Mutating a nanobody against a LexA family protein

The target is a LexA family protein from Enterobacteriaceae, possibly a single domain of it: AEFEGKLVTNMRRVPVISWVQAGQFTECRAAEVFSEVDKWVDTSLKIGDNSFALEVKGDSMTNPNGLPTIPEGATVIVDPDAEPRHGKIVIARLDGTNEATVKKLVIDGPQKFLVPLNPRYPNIPINGNCLIIGVVKGVHYEL

Starting nanobody, numbered sequentially rather than by an antibody scheme: DVQLQASGGGSVQAGGSLRLSCVASQNISKFNRLGWYRQVPGSQRERVALIYYEFPNYAGSVEGRFTISRDNAKNSIYLQMNNLKPEDSAVYYCRASGKGSYWGQGTQVTVSS

Predicted complex (target, then binder):
């Protein structure tokens, strides 16, 4: 067995979906979503079979103070089966909306928040008011 | 490969309570998303409650009245339904997902005025 053979077997393709599709992803079967997808990204990340990608719009995750930062136009790779722990970037849908959003999960004792990396945007307390859809495992950005 | 057995449905007057149970054939600790859905004939199945690790979520129509819970030692998922309304009448299904997605058979809940 050659080193190059192992390297090839680690690549995955994940579908790029819309923020509306992400907001409804937990109710849809992945096969149904994948059958209508025209755009895919390749990744070597260790991710679950139900993973997908989203293209970032807006600057709520643009961190003026350094890293981590997720600029507009970046692609995030999301694993809906990964554990959302303190400090992870998550995809969530707020109750009363139809689109998902991307935020940092902050857990401080009994208090939990969705926090934009851009401090000009407000923190959102978590108290059963949102559906957490998945965990961002990687960020791709093409120049 | 995973069997889910839902039970606890029945008929109840408005304002009453029911507790649904769902027993899995395998260790539920391996599933990272557990939930209850409901369906009225002719409509799509709708989410009632989900728990994703430590993060529960409820449909707006049941918030404050329903509570989802899990007991890993008993391989069970529960839905405590309080202050039931006629619009809560439906077939309720439990779901477990992670690397696969599995559904229980339904249990009927009927709430009369």
């Amino acid at each position: 067995a050659e080193f190059e053979g192992k390297l090839v077997t680690n690549m995955r393709r994940v579908p790029v979906i819309s923020w509306v599709q992400a907001g409804q992803f937990t109710e849809c079967r992945a096969a149904e979503v994948f059958s209508e997808v025209d755009k895919w990204v390749d990744t070597s990340l260790k991710i679950g079979d139900n993973s997908f990608a989203l293209e970032v719009k807006g600057d709520s995750m643009t961190n003026p103070n350094g890293l981590p930062t997720i600029p507009e136009g970046a692609t995030v790779i999301v694993d809906p089966d990964a554990e959302p722990r303190h400090g992870k970037i998550v995809i969530a849908r707020l109750d009363g909306t139809n689109e998902a959003t991307v935020k940092k999960l902050v857990i401080d004792g009994p208090q939990k928040f969705l926090v934009p990396l851009n401090p000009r945007y407000p923190n959102i307390p978590i108290n059963g008011n949102c559906l957490i859809i998945g965990v961002v495992k990687g960020v791709h950005y093409e120049l | 490969d995973v069997q889910l057995q839902a039970s606890g449905g029945g008929s109840v007057q408005a304002g009453g309570s029911l507790r649904l149970s769902c027993v899995a054939s395998q260790n539920i600790s391996k599933f990272n998303r557990l939930g209850w859905y409901r369906q009225v004939p002719g409509s799509q199945r709708e989410r009632v409650a989900l728990i994703y690790y430590e993060f529960p979520n409820y449909a707006g129509s049941v918030e404050g009245r329903f509570t989802i819970s899990r007991d890993n030692a008993k391989n069970s998922i529960y839905l405590q339904m309080n202050n039931l309304k006629p619009e809560d009448s439906a077939v309720y299904y439990c779901r477990a997902s992670g690397k696969g997605s599995y559904w229980g058979q339904g249990t009927q809940v009927t709430v009369s005025s």

All structures and changes in binding here come from computation, not from experiment.

1. p.Phe55His + p.Ser101Asp. The nanobody's Phe55, in CDR2, packs against target Pro84, Leu105, Lys112 and Ile132, while Ser101 in CDR3 has no lasting contact. The pair outperforms the starting design in silico and becomes the baseline. His55 gives up Leu105, keeps the other packing, and hydrogen-bonds to Lys112 and the Pro84 backbone. Asp101 only grazes target Arg29, and framework Tyr37 gains a hydrogen bond to target Glu27. A polar ring plausibly suits this partly polar patch, but the step cannot tell us which mutation is responsible.

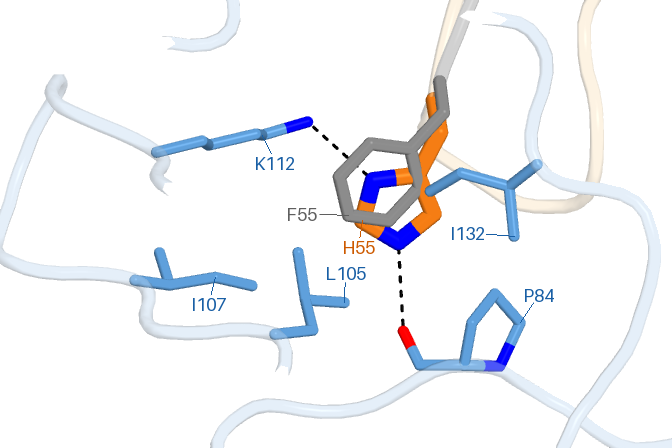
Close-up of p.Phe55His with the old side chain in gray, the new one in orange, and target Pro84, Leu105, Ile107, Lys112 and Ile132 in blue. Dashes in these pictures mark polar contacts in a single prediction; the text counts only contacts that most of the models share.

2. p.Asn32Ser. Asn32 in CDR1 rests against target Asp81, hydrogen-bonding to both its side chain and its backbone. With serine the modelled interaction gets stronger, so this mutation joins the baseline. Ser32 keeps the packing and the side-chain bond but drops the backbone one. Elsewhere, the nanobody's Gly98 backbone picks up a bond to target Asn50, and its Glu54 backbone loses one to target Lys112. A compact hydroxyl may simply fit beside the carboxylate more easily than an amide.

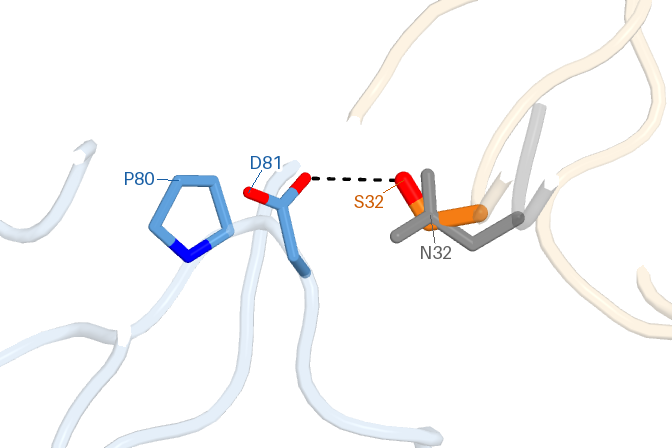
Position 32 in p.Asn32Ser, with target Pro80 and Asp81.

3. p.Ser32Asp + p.Tyr52Leu. Ser32 is bonded to target Asp81. Tyr52 in CDR2 packs on target Pro80, Pro84, Ile132 and Gly134 and hydrogen-bonds to the backbone of Pro80 and Ala82. This variant ranks far worse, and the baseline stays. The prediction finds no reliable binding arrangement, so there are no new contacts to read. Asp32 would put one negative charge beside another, and leucine lacks tyrosine's flat ring and reach. Either could be the cause.

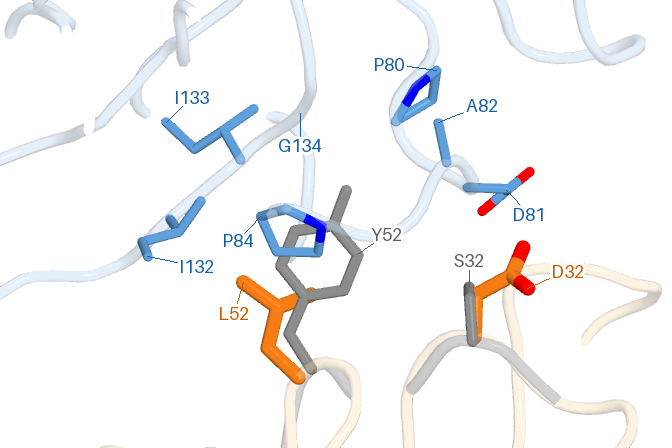
p.Tyr52Leu and p.Ser32Asp overlaid on the baseline pose, with target Pro80, Asp81, Ala82, Pro84 and Ile132 to Gly134.

4. p.Gly98Asp. Gly98 in CDR3 meets the target through a backbone hydrogen bond to Asn50. Aspartate is predicted to destabilize the complex severely and is dropped. The nanobody no longer settles into a dependable position. The loop may need glycine's flexibility or lack room for a side chain, and an acid could also be repelled by nearby target Asp81.

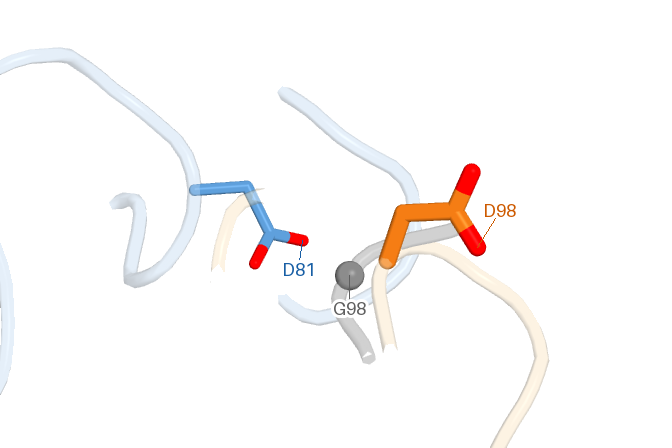
p.Gly98Asp superimposed on the baseline pose, with target Asp81.

5. p.Asn57Pro. Asn57 in CDR2 hydrogen-bonds to the backbone of target Cys130 and lies against Leu131, both in a strand. The mutant underperforms badly in silico, leaving the baseline unchanged. Its placement on the target is uncertain. Proline cannot donate a hydrogen bond and restricts the backbone, so it probably removes the link to this strand and may distort CDR2 too.

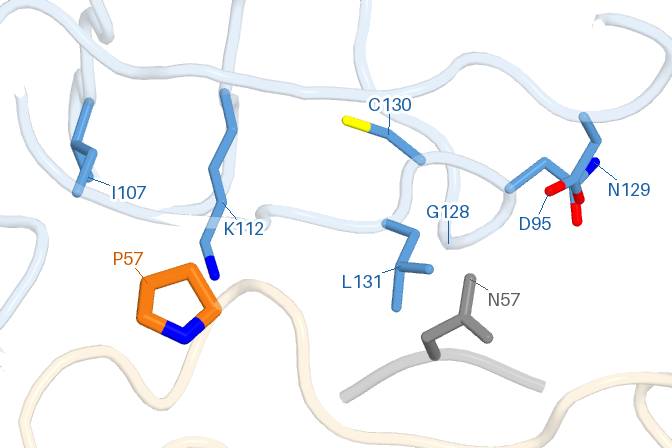
p.Asn57Pro placed on the baseline pose, with target residues including Gly128, Asn129, Cys130 and Leu131.

6. p.Leu50Lys. Leu50 in CDR2 makes only glancing contact with target Leu131. Lysine here ranks much worse and is not kept. No trustworthy docked structure emerges, and losing so light a contact hardly explains that. One possibility is that this position is sheltered in the complex, where a polar or charged group would lose water without finding a partner.

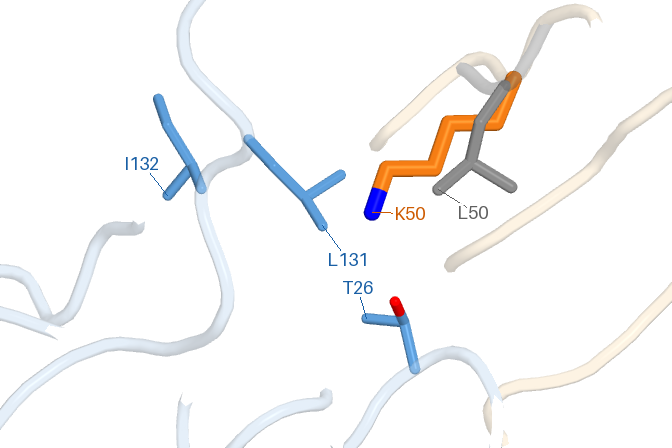
p.Leu50Lys overlaid on the baseline pose, with target Thr26, Leu131 and Ile132.

7. p.Tyr52His. Tyr52 spans target Pro80, Pro84, Ile132 and Gly134 while bonding to the Pro80 and Ala82 backbone. The modelled interaction gets weaker, and tyrosine stays. His52 still packs on Pro84 and Ile132, but it loses Pro80, Gly134 and the hydrogen bonds. The nanobody's Gly98 also lets go of target Asn50. The smaller, more polar ring appears to fill this largely nonpolar site less well.

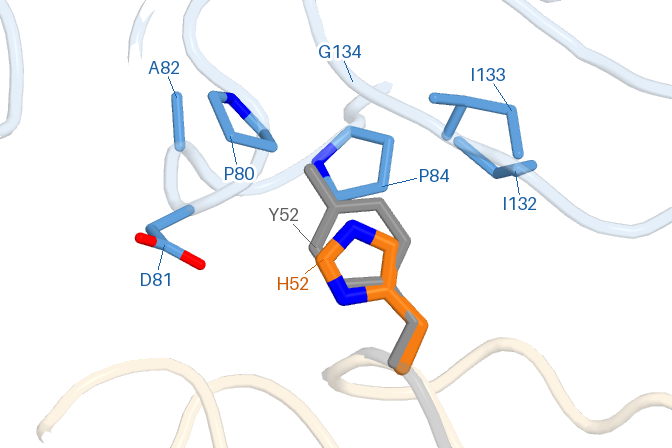
p.Tyr52His among target Pro80, Asp81, Ala82, Pro84 and Ile132 to Gly134.

8. p.Tyr52Glu. This step replaces the same tyrosine, lying between the target's Pro80 to Pro84 loop and the strand carrying Ile132. The variant ranks far below the baseline and is set aside. It has no well-defined binding mode. A carboxylate is probably a poor match for prolines, isoleucine and backbone carbonyls, since it offers neither a broad nonpolar face nor a hydrogen-bond donor.

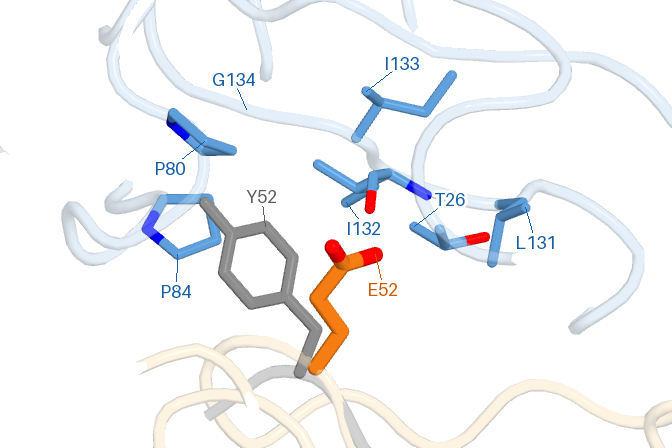
p.Tyr52Glu superimposed on the baseline pose, with target Thr26, Pro80, Pro84 and Leu131 to Gly134.

9. p.Tyr53Leu. Tyr53 in CDR2 lies along target Asp81, Ala82, Glu83 and Pro84 and hydrogen-bonds to the Asp81 backbone. A large destabilization of the complex is predicted, so the baseline holds. The model cannot place this variant with confidence. Leucine remains hydrophobic, but it likely cannot cover the loop as a flat ring does, and its side chain cannot hydrogen-bond.

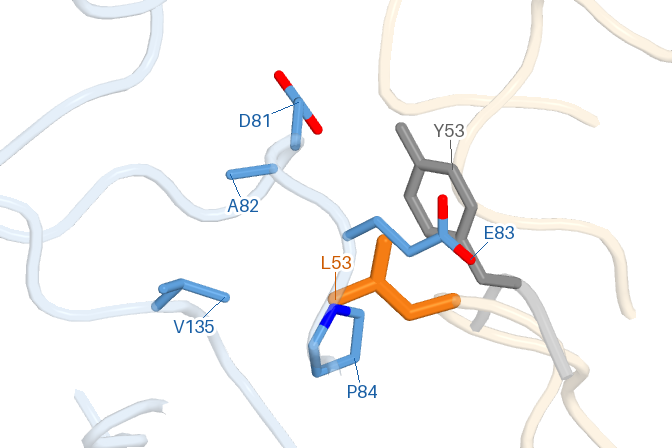
p.Tyr53Leu placed on the baseline pose, with target Asp81 to Pro84 and Val135.

10. p.Tyr52Phe + p.His55Leu. Tyr52 supplies packing plus bonds to the target backbone at Pro80 and Ala82. His55 packs on target Pro84, Lys112 and Ile132, bonding to Pro84 and Lys112 as well. The double mutant ranks about level with the baseline and is not adopted. Phe52 keeps Pro80, Pro84 and Ile132, and Leu55 keeps Pro84 and Lys112. The hydrogen bonds at both positions vanish, as does the one from the nanobody's Gly98 to target Asn50. This suggests that the ring at 52 matters more than its hydroxyl and that the His55 bonds are dispensable, although the two mutations could be offsetting each other.

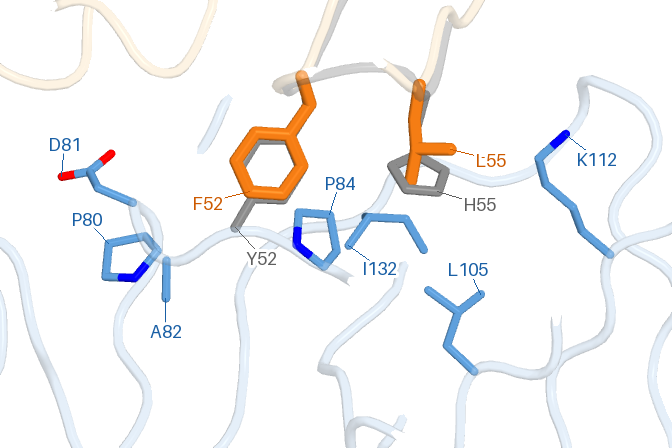
p.Tyr52Phe and p.His55Leu with target Pro80, Asp81, Ala82, Pro84, Leu105, Lys112 and Ile132.

11. p.Tyr53Ile. Tyr53 covers the target loop from Asp81 to Pro84 and bonds to its backbone. In silico, isoleucine underperforms by a wide margin and is discarded. Ile53 touches only Glu83, the hydrogen bond is gone, and the nanobody's His55 loses its packing on target Ile132. Together with the leucine result, this implies that a short, branched side chain cannot do the job. Neither mutation separates the value of the ring from that of the hydroxyl.

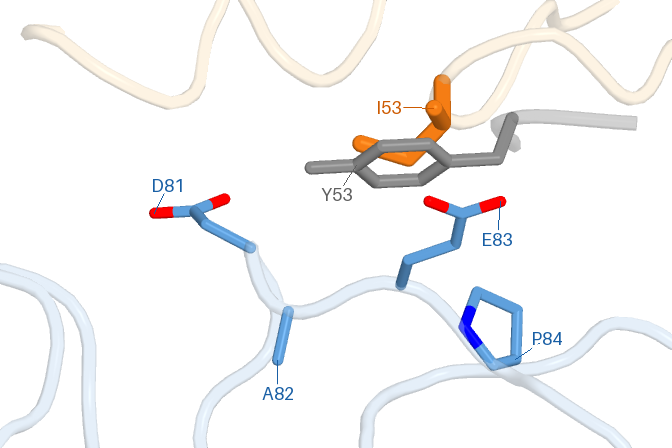
p.Tyr53Ile beside target Asp81, Ala82, Glu83 and Pro84.

12. p.Pro56Ile. Pro56 sits in CDR2 between His55 and Asn57 and has no persistent contact with the target. The mutation is predicted to stabilize the complex and is carried into the baseline. Ile56 makes no lasting contact either, so the contacts do not explain the gain. Removing proline's backbone constraint might let the neighboring residues sit more comfortably.

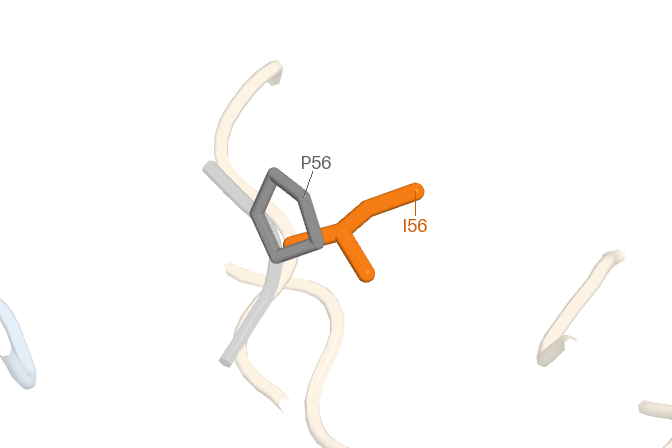
Close-up of p.Pro56Ile, with no target residue near enough to be drawn.

13. p.Leu50His + p.Tyr52Arg. In the current baseline, Leu50 packs on target Thr26, while Tyr52 keeps its packing and backbone bonds between Pro80 and Gly134. The modelled interaction gets much weaker, and neither mutation is retained. His50 just brushes target Leu131. Arg52 bonds to the backbone of Pro80, Ala82 and Ile132 but packs only on Pro84. The nanobody's Arg33 gains a salt bridge to target Asp81 while losing Thr26 and its bonds to the Ile132 and Ile133 backbone, and its Trp103 now touches target Arg29. The new polar contacts seem not to repay the lost packing and the disturbance of Arg33, though the blame cannot be divided between the mutations.

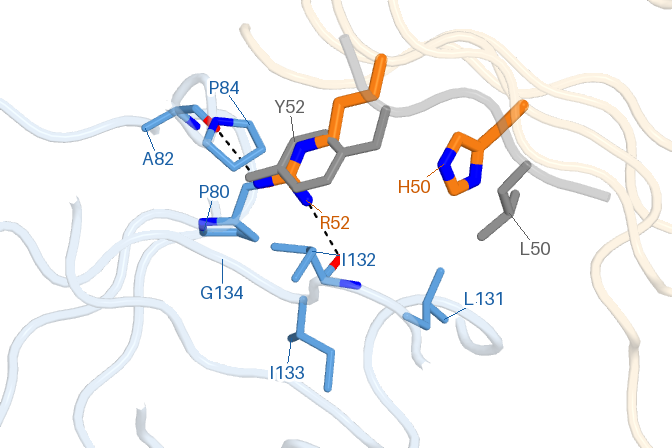
p.Tyr52Arg and p.Leu50His with target Pro80, Ala82, Pro84 and Leu131 to Gly134.

14. p.His55Trp. His55 lies against target Pro84, Lys112 and Ile132, with hydrogen bonds to Lys112 and the Pro84 backbone. The ranking is essentially unchanged, so histidine remains. Trp55 keeps the backbone bond and packs on Leu105, Lys112, Ile126 and Ile132, but loses the Lys112 bond and the Pro84 packing. Elsewhere, the nanobody's Arg33 and Trp103 gain contact with target Ile133 and Arg29 respectively, while Tyr52 loses Gly134. The site apparently has room for a larger ring without rewarding it.

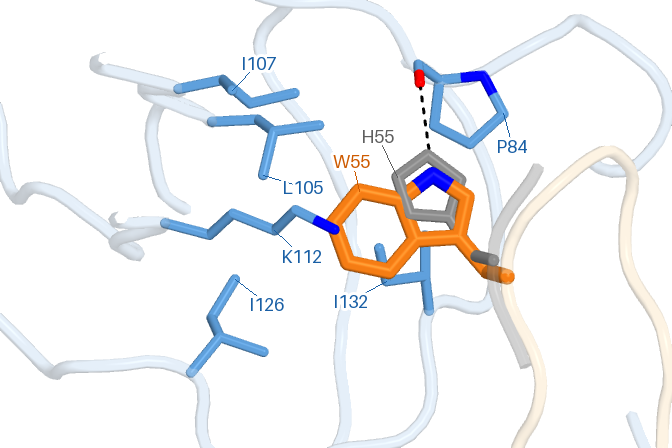
p.His55Trp with target Pro84, Leu105, Ile107, Lys112, Ile126 and Ile132.

15. p.Glu54Ser + p.His55Phe. Glu54 in CDR2 sits close to the similarly charged target Glu83, and His55 bonds to and packs on target Pro84 and Lys112, also touching Ile132. The pair performs on a par with the baseline in silico and is not taken forward. Ser54 removes the charge pairing and lightly touches Lys112. Phe55 packs as it did in the starting design, without hydrogen bonds, and Tyr52 loses target Gly134. Either both mutations matter little or they cancel, which is further reason not to credit histidine alone for step 1.

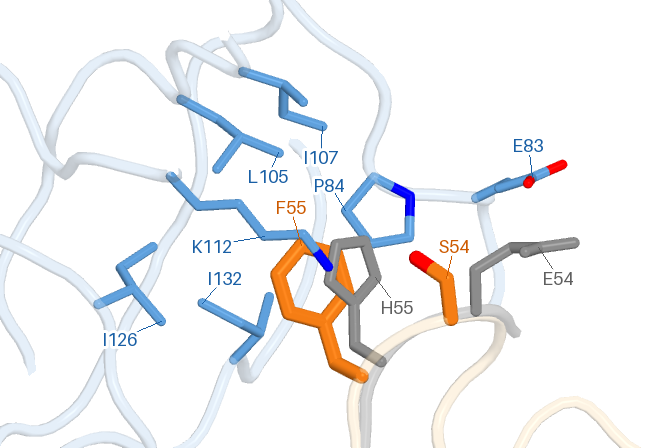
p.His55Phe and p.Glu54Ser with target Glu83, Pro84, Leu105, Ile107, Lys112, Ile126 and Ile132.

16. p.Tyr52Glu + p.Gly98Gln. Tyr52 packs across target Pro80, Pro84, Ile132 and Gly134, and the Gly98 backbone bonds to target Asn50. This combination ranks far worse, and the baseline stands. No credible bound arrangement is found. Glu52 alone did the same in step 8, so it could account for the whole result, and we learn little about Gln98.

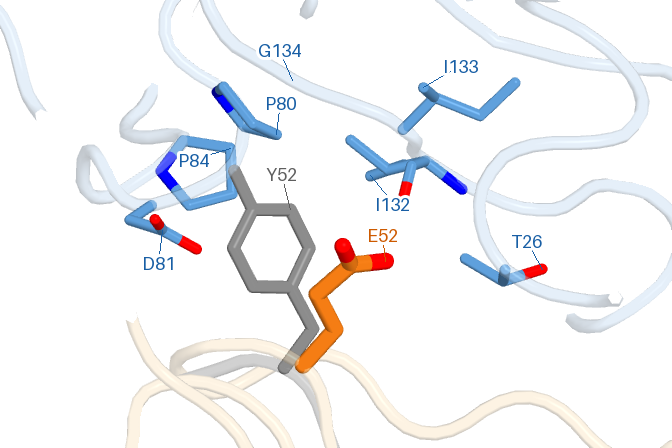
p.Tyr52Glu overlaid on the baseline pose, with target Thr26, Pro80, Asp81, Pro84 and Ile132 to Gly134.

The best design overall is the one from step 12, carrying p.Asn32Ser + p.Phe55His + p.Pro56Ile + p.Ser101Asp. It ranks far better than the start in silico, and its interface is predicted with confidence.

Final sequence: DVQLQASGGGSVQAGGSLRLSCVASQNISKFSRLGWYRQVPGSQRERVALIYYEHINYAGSVEGRFTISRDNAKNSIYLQMNNLKPEDSAVYYCRASGKGDYWGQGTQVTVSS

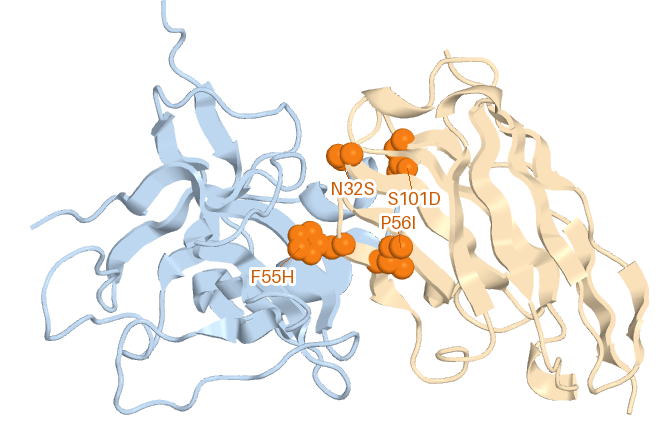
The whole final complex, with the target in pale blue, the nanobody in pale orange and the side chains that differ from the start as orange spheres.

For this target, the predictions favor aromatic coverage of its Pro80 to Pro84 loop and the adjacent Ile132. Nanobody position 52 does best with tyrosine or, judging from one double mutant, phenylalanine. Position 53 prefers tyrosine to leucine or isoleucine. Around that core, the models favor a small, neutral hydrogen-bonding residue at 32 facing target Asp81, Asn57 against the Cys130 backbone, a nonpolar Leu50 and glycine at 98.

Nanobody Arg33 and Arg95 bond to the target's backbone, and Arg47 forms a salt bridge with target Glu27, but none was mutated, so their importance is untested. Position 55 looks tolerant of several sizeable side chains, and isoleucine is favored over proline at 56 despite making no steady contact. The predictions argue against glutamate or histidine at 52, branched aliphatic residues at 53, lysine at 50, proline at 57 and aspartate at 98. They also give no sign that extra hydrogen bonds make up for losing the central ring packing.